# Mutating a minibinder against a molybdopterin cofactor sulfurase domain protein

The target is a molybdopterin cofactor sulfurase domain containing protein from Gammaproteobacteria.

Target sequence: MSRFLSNIQAGRLEWIGLRPERQAPMRVVEQALAIADRGLQGDRRAVGSKGAARQITIISDEFIQSIAENLGREFISPDLLRRNLVVSGLKLNALHYQYIQIGDAVFQLTATCHPCSRMDSTLGEGGLAAMLGYGGMCANIIESGKIQCGDTVLYLPPGTYQDRQMILC

Starting binder sequence: MNRIFRLFEQLVGLYMRYGLAAHPALAYRFFQIHAEIDAPLEEEDYGEVEDPGDFQRRLDDAEAKLNAFRARVEREAGQ

The two are predicted to dock like this:
Amino acid sequence: MSRFLSNIQAGRLEWIGLRPERQAPMRVVEQALAIADRGLQGDRRAVGSKGAARQITIISDEFIQSIAENLGREFISPDLLRRNLVVSGLKLNALHYQYIQIGDAVFQLTATCHPCSRMDSTLGEGGLAAMLGYGGMCANIIESGKIQCGDTVLYLPPGTYQDRQMILC
Amino acid sequence: MNRIFRLFEQLVGLYMRYGLAAHPALAYRFFQIHAEIDAPLEEEDYGEVEDPGDFQRRLDDAEAKLNAFRARVEREAGQ
Repeated sequence: MSRFLSNIQAGRLEWIGLRPERQAPMRVVEQALAIADRGLQGDRRAVGSKGAARQITIISDEFIQSIAENLGREFISPDLLRRNLVVSGLKLNALHYQYIQIGDAVFQLTATCHPCSRMDSTLGEGGLAAMLGYGGMCANIIESGKIQCGDTVLYLPPGTYQDRQMILC
Repeated sequence: MNRIFRLFEQLVGLYMRYGLAAHPALAYRFFQIHAEIDAPLEEEDYGEVEDPGDFQRRLDDAEAKLNAFRARVEREAGQ
């Protein structure tokens, strides 16, 4: 039995952050333009070479909570983790090489996004270790489009993405 | 797969598979190698790779260290 649209898991885009410069604080925004094969407009990554390995980084709110628990804290602000998107309600790490839609943009999840070596200085001793396995996913941007906080994060199983493209054509 | 992602997957895979949190000397070496892979990745993240030859040499060096580390981990934490 092929999957039906009613069986598609959906999440919510909770937070968007941009990295304007190396080591500068993240700029939190309510909406952004995702640019295919590059990154989010205004993120330092978007002006780099096309086809780079890490165009956008996505972590689940559930993983952030796990990291906080690993460090014995109630809360970790998402801007400390230097991820572009925080989503909730979707198991991102189960979706290797799969597609998701957020607003007008389509992303392909490509690889586990391992934490940077500076997490101990950012989160304190043990920060890097606390994030191992919980760093979220790297993704490529497949279709450009506007995204905003509150958007549904829709998993596009094989065939579903193509069906959406057929409707638009 | 991108070379940097492959090196990270191999390295983090060793940490997780062999529970290196319980092996302080191995965990310390893991974090040293992690930093060596992360530095070139950060440069790529910001579009700051100035010398592609040096970039590849740094990854060659990190890979050699990863390969030696894998053998050590399998020897010391595998049995």

All structures and mutation effects here are computed predictions, not measurements.

## Leu41Arg

Q: Leu41, in the binder's second helix, rests against target Arg54. What does arginine do here?

A: Predicted affinity rises, and this variant becomes the running best. Arg41 still lies against Arg54, while binder Glu44 gains a salt bridge to that residue and binder His34 reaches target Cys116. Pairing arginines offers no obvious benefit, so the gain may be indirect.

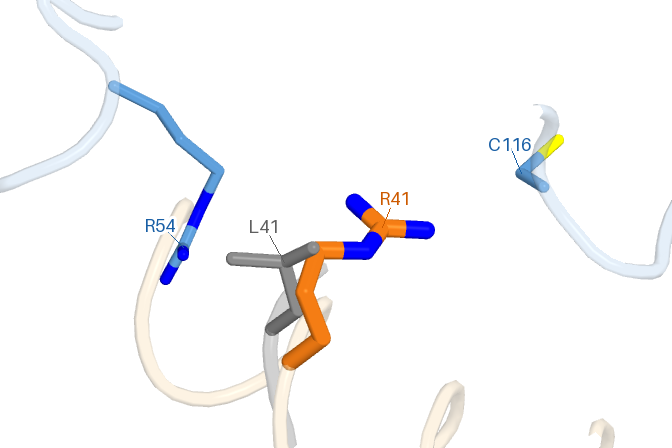
Leu41Arg, with the old side chain gray, the new one orange, and target Arg54 and Cys116 blue. The close-ups each come from a single predicted structure, whose polar contacts are dashed; the text counts only contacts that most of the models share.

## Glu9Gln

Q: Glu9, in the binder's first helix, hydrogen-bonds to target Thr112 and His114. How does its neutral counterpart fare?

A: Predicted affinity falls sharply. Gln9 only grazes His114, and several packing contacts elsewhere disappear. Since the two side chains are similar in size, the charged carboxylate is probably what secures the hydrogen bonding.

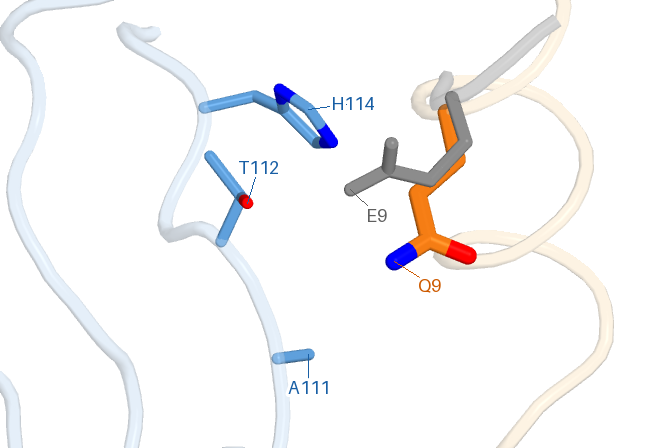
Glu9Gln beside target Ala111, Thr112 and His114.

## Glu42Tyr

Q: Binder Glu42, in the second helix, forms salt bridges with target Arg22 and Arg118. What follows when it becomes tyrosine?

A: The variant is predicted to bind more weakly. Tyr42 lies against both arginines and hydrogen-bonds to Arg22, but these contacts apparently cannot replace the attraction of opposite charges.

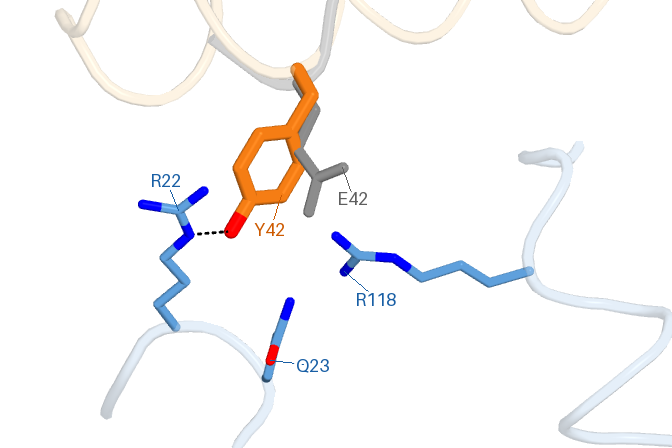
Glu42Tyr with target Arg22, Gln23 and Arg118.

## Glu44Leu + Asp45Asn

Q: Late in the binder's second helix, Glu44 pairs with target Arg54, and Asp45 with target Arg45 and Arg54. What if they become leucine and asparagine?

A: The pair is predicted to destabilize the complex. Leu44 finds no lasting partner, and Asn45 only brushes target Arg44 and Arg45. Lost salt bridges are the likely cause, though each mutation's share is unknown.

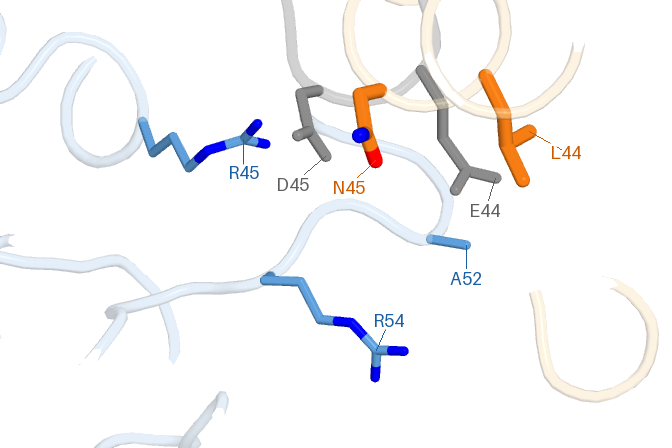
Glu44Leu + Asp45Asn near target Arg45, Ala52 and Arg54.

## Phe30Met

Q: Phe30, in the binder's second helix, sits against target Leu132. How does methionine compare?

A: It is predicted to be severely damaging. The binder can no longer be placed reliably, so its new contacts are unknown. A flexible chain may be a poor substitute for a broad, rigid ring, even though both are hydrophobic.

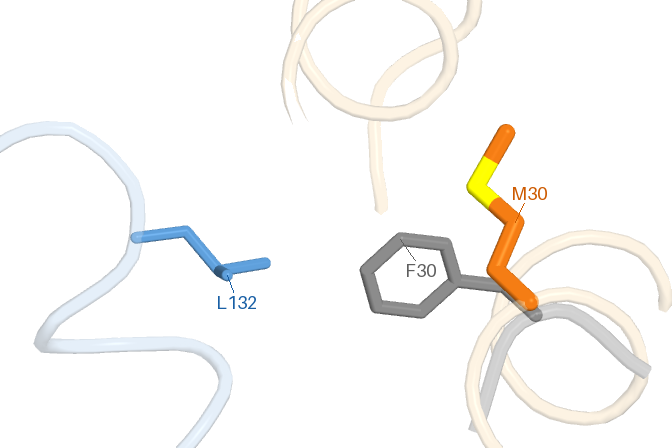
Phe30Met, overlaid on the earlier design's pose, beside target Leu132.

## His34Thr

Q: Binder His34, in the second helix, hydrogen-bonds to the backbone of target Pro115 and touches target Cys116, Ser117 and Leu128. What is the effect of threonine?

A: Predicted binding is much weaker. Thr34 reaches only Ser117, and binder Phe5 loses much of its packing too. The short, branched side chain probably leaves this space underfilled.

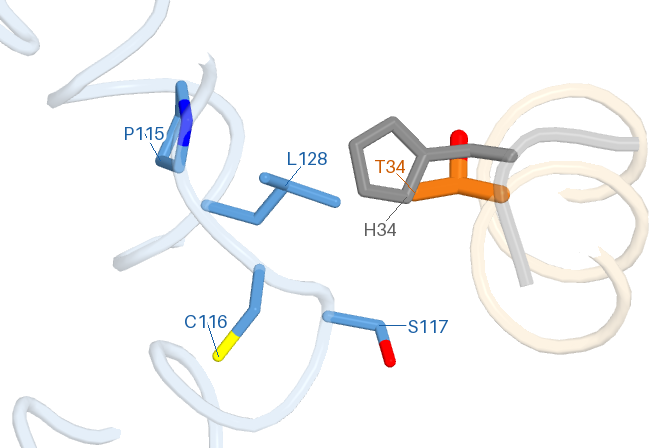
His34Thr among target Pro115, Cys116, Ser117 and Leu128.

## His34Phe

Q: What if the same histidine, with its hydrogen bond to target Pro115, becomes phenylalanine?

A: The mutation is predicted to be tolerated, and the running best keeps His34. Phe34 cannot make the hydrogen bond but contacts target Pro115, Ser117 and Leu128. Set beside threonine, this suggests that a space-filling ring matters more than that bond.

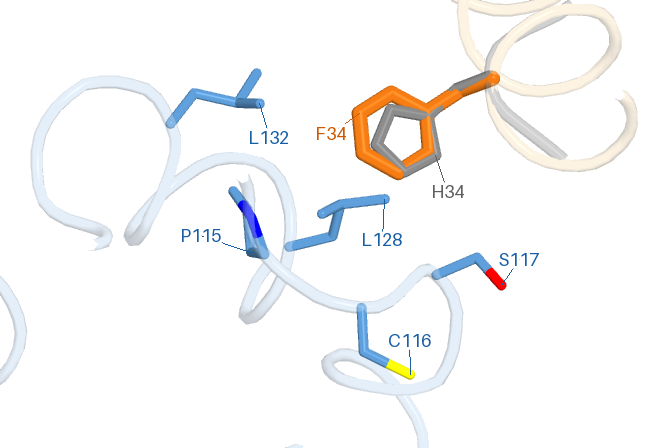
His34Phe with target Pro115, Cys116, Ser117, Leu128 and Leu132.

## Phe8Leu + Tyr15Val

Q: Along the binder's first helix, Phe8 meets target His114 and Tyr15 meets target Leu132. What happens with leucine and valine in their places?

A: Predicted affinity drops steeply, and no trustworthy arrangement of the complex emerges. The smaller side chains may fall short of surfaces the rings cover, but either mutation or both could be responsible.

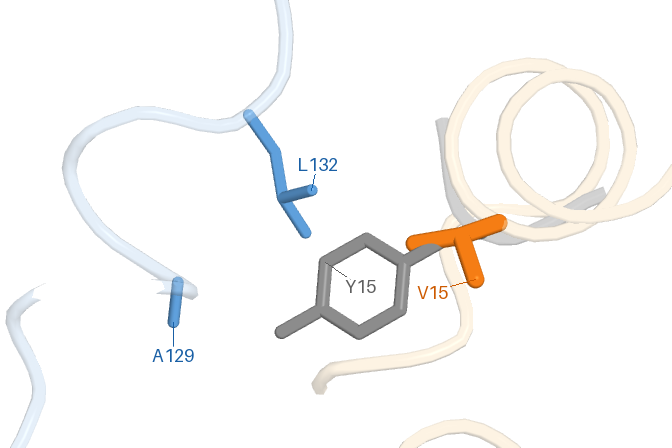
Tyr15Val near target Ala129 and Leu132.

## Ile4Trp + Asp45Gly

Q: Binder Ile4, in the first helix, skims target Arg54, while binder Asp45 pairs with target Arg45 and Arg54. How do tryptophan and glycine fare, respectively?

A: They are predicted to destabilize the complex greatly, leaving the binder's position uncertain. Glycine removes a charge and may loosen the helix, while tryptophan may crowd its surroundings. This variant cannot separate those possibilities.

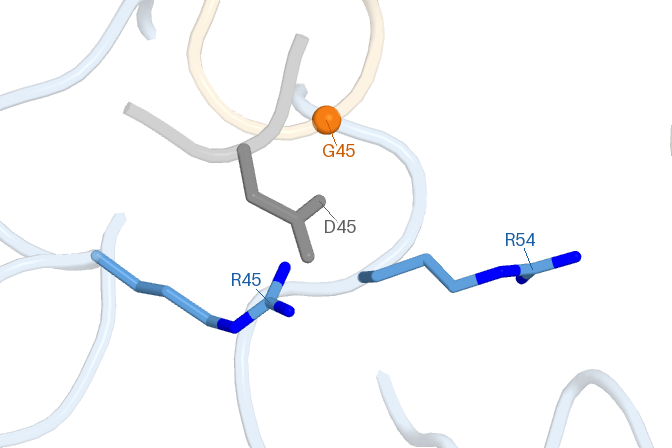
Asp45Gly with target Arg45 and Arg54.

## Phe5Asp

Q: Phe5, in the binder's first helix, nestles against target Ala53, Arg54, Ala111 and Cys138. What comes of exchanging it for aspartate?

A: The variant is predicted to bind far more tightly and becomes the running best, retaining Leu41Arg. Asp5 still touches Arg54 and Ala111 and adds a salt bridge to Arg54, which likely outweighs the lost hydrophobic contact. Binder Arg41 also gains hydrogen bonds to the backbone of target His114 and Pro115, although these appear in some lower-ranked variants too.

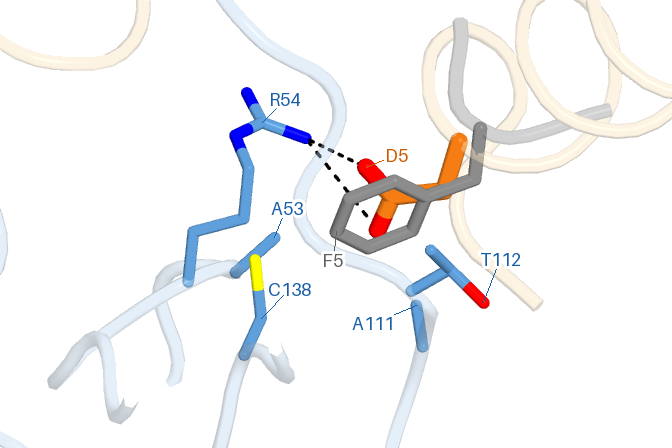
Phe5Asp among target Ala53, Arg54, Ala111, Thr112 and Cys138.

## Asp45Ala

Q: Binder Asp45 now shares its salt-bridge partner, target Arg54, with binder Asp5. What does alanine at position 45 do?

A: It is predicted to be highly damaging. Ala45 makes only glancing contact with target Arg45, and binder Asn2 and Asp5 each lose an interaction with Arg54. This single mutation suggests that Asp45 helps organize the network around that arginine.

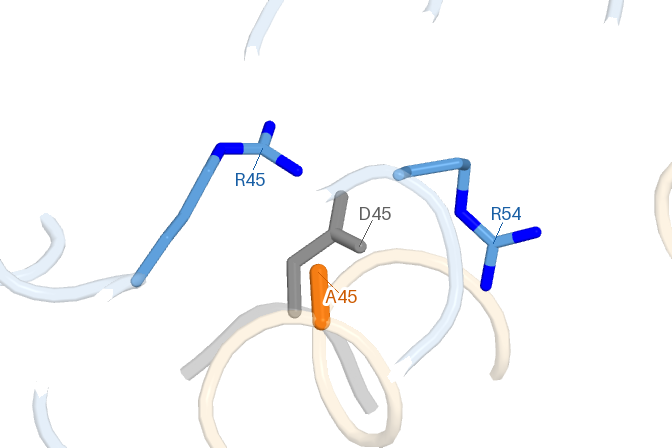
Asp45Ala beside target Arg45 and Arg54.

## Tyr15Glu + Glu42Ile

Q: Binder Tyr15 covers target Leu132, and binder Glu42 bridges target Arg22 and Arg118. What if they become glutamate and isoleucine?

A: Predicted affinity falls a long way. Glu15 hardly reaches Leu132, and Ile42 keeps only a faint contact with Arg22. Both look mismatched, with a charge facing a hydrophobic residue and a hydrocarbon facing arginines, but their separate costs are unresolved.

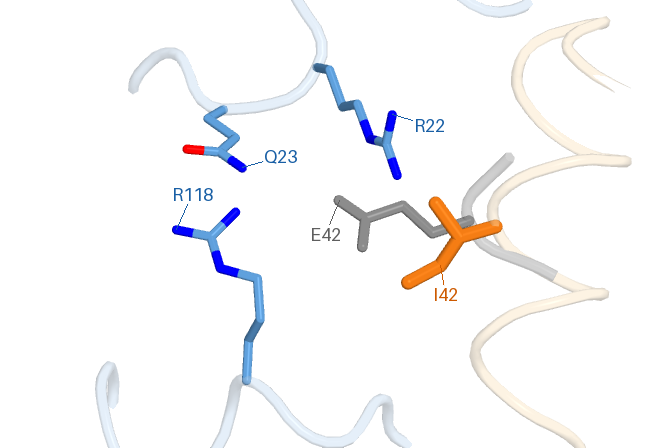
Glu42Ile near target Arg22, Gln23 and Arg118.

## Asn2Asp

Q: Asn2, in the binder's opening loop, touches target Ala53 and hydrogen-bonds to target Arg54. How does aspartate compare?

A: Predicted affinity is about the same, so Asn2 stays. Asp2 keeps the Ala53 contact and forms a salt bridge with Arg54. That arginine already has acidic partners, so another may add little.

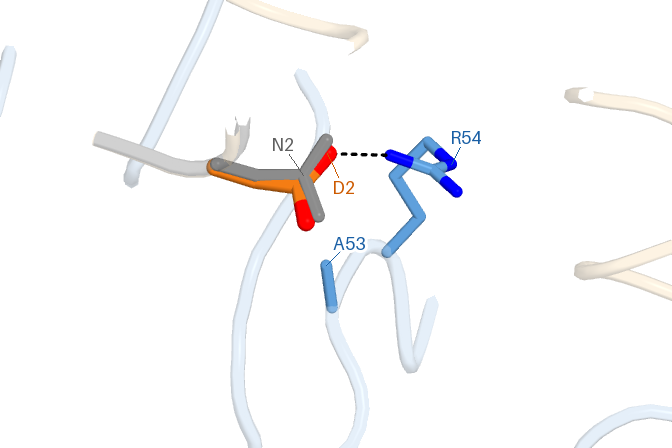
Asn2Asp with target Ala53 and Arg54.

## Glu42Asp

Q: Binder Glu42 reaches both Arg22 and Arg118 of the target. What is the effect of a shorter acid?

A: Aspartate is predicted to be tolerated, without displacing the running best. Asp42 retains only the salt bridge to Arg22. Given the tyrosine and isoleucine variants, negative charge seems more important here than reaching Arg118.

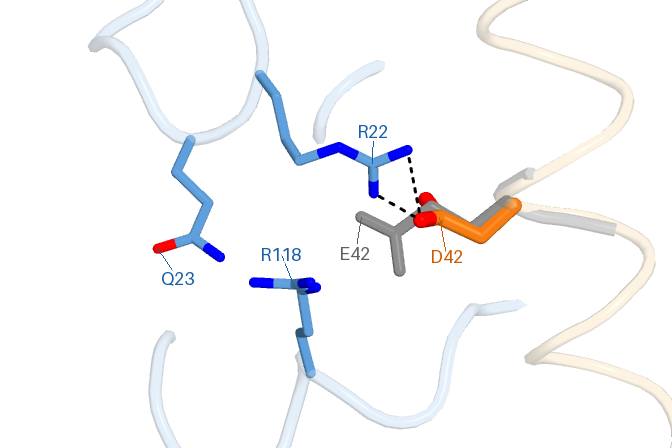
Glu42Asp beside target Arg22, Gln23 and Arg118.

## Phe30Tyr

Q: Binder Phe30 leans on target Leu132. What happens when its ring gains a hydroxyl?

A: Predicted binding is essentially unchanged, and Phe30 is kept. Tyr30 contacts Leu132 as before. The contrast with methionine points to a preference for an aromatic ring.

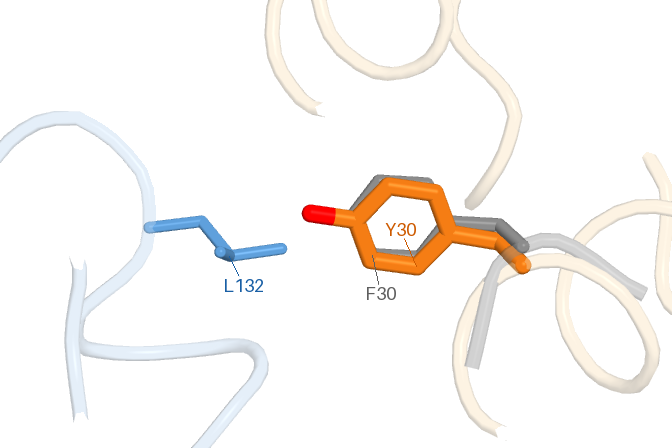
Phe30Tyr next to target Leu132.

## Glu9Asp + Met16Leu

Q: In the binder's first helix, Glu9 hydrogen-bonds to target Thr112 and His114, and Met16 touches target Leu132. How do aspartate and leucine fare together?

A: The pair is predicted to be advantageous, and both mutations join the running best. Asp9 holds His114 but releases Thr112, while Leu16 stays against Leu132. These contacts do not explain the gain. Less flexible side chains may be easier to fix in place, but neither mutation can be credited alone.

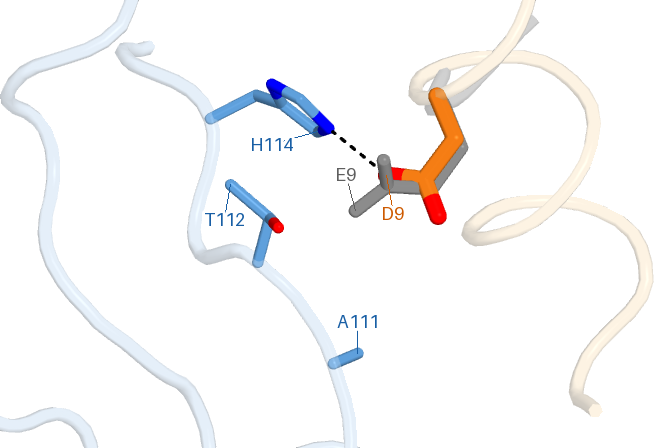
Glu9Asp with target Ala111, Thr112 and His114.

## Tyr46Asp

Q: Tyr46, near the end of the binder's second helix, lies against target Arg22 and Arg44, and its backbone hydrogen-bonds to Arg44. What does aspartate change?

A: Predicted affinity holds roughly level, so Tyr46 remains. Asp46 keeps the backbone bond and forms salt bridges with both arginines. The added charge pairing apparently balances the loss of the ring.

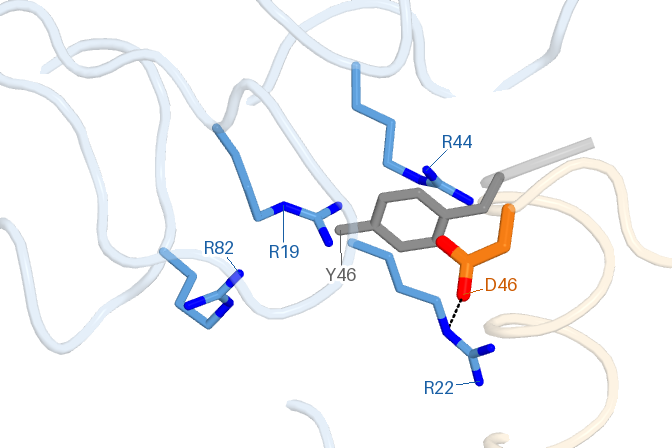
Tyr46Asp among target Arg19, Arg22, Arg44 and Arg82.

## Asp5Ile

Q: Binder Asp5 touches target Ala111 and forms a salt bridge with target Arg54. What follows from isoleucine here?

A: The variant is predicted to bind more weakly, and Asp5 stays. Ile5 contacts only Ala111. As with phenylalanine, hydrophobic contact seems worth less at this position than a charge complementing Arg54.

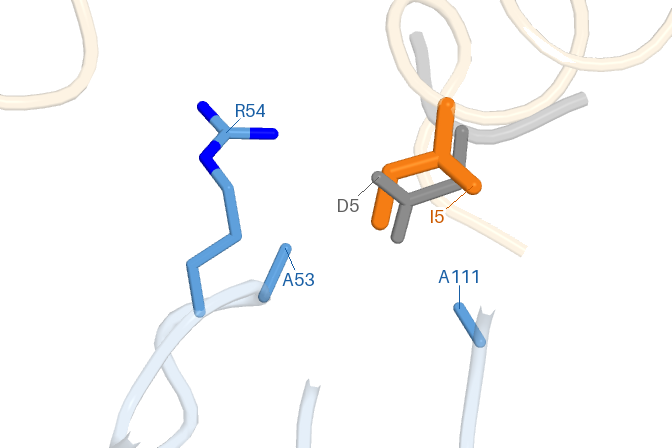
Asp5Ile beside target Ala53, Arg54 and Ala111.

## Phe5Asp + Glu9Asp + Met16Leu + Leu41Arg

The best design overall carries these four mutations and is predicted to bind far more tightly than the starting binder.

Final binder sequence: MNRIDRLFDQLVGLYLRYGLAAHPALAYRFFQIHAEIDAPREEEDYGEVEDPGDFQRRLDDAEAKLNAFRARVEREAGQ

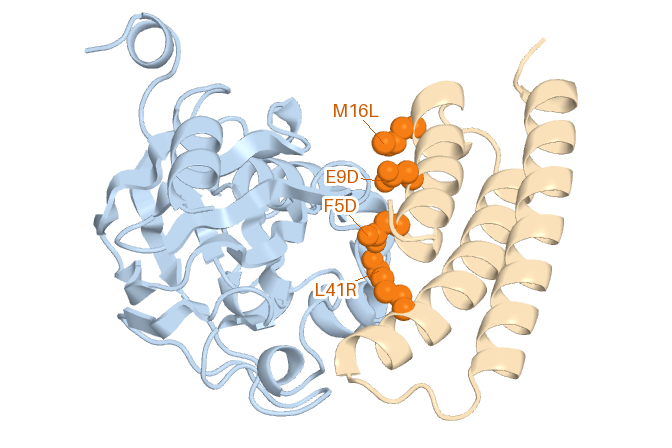
The final complex, with the target pale blue, the binder pale orange, and side chains that differ from the start as orange spheres.

The predictions favor acids facing the target's arginines. Binder Asp5 and Asp45 engage target Arg54, supported by binder Glu44, and either acid serves at binder position 42, opposite target Arg22. An acid is also favored at binder position 9, beside target His114. Extra negative charge at binder positions 2 and 46 brings no clear gain, and at 41 arginine is preferred to leucine.

Around target Pro115, Leu128 and Leu132, the predictions favor rings on the binder: phenylalanine or tyrosine at 30, and histidine or phenylalanine at 34. Binder Phe8, Tyr15 and Leu16 extend the packing over target His114 and Leu132, although the evidence for them comes only from paired mutations.

The changes to avoid, by these predictions, are removing the charge at binder positions 5, 9, 42 or 45, and trading the rings at 30 and 34 for flexible or small side chains.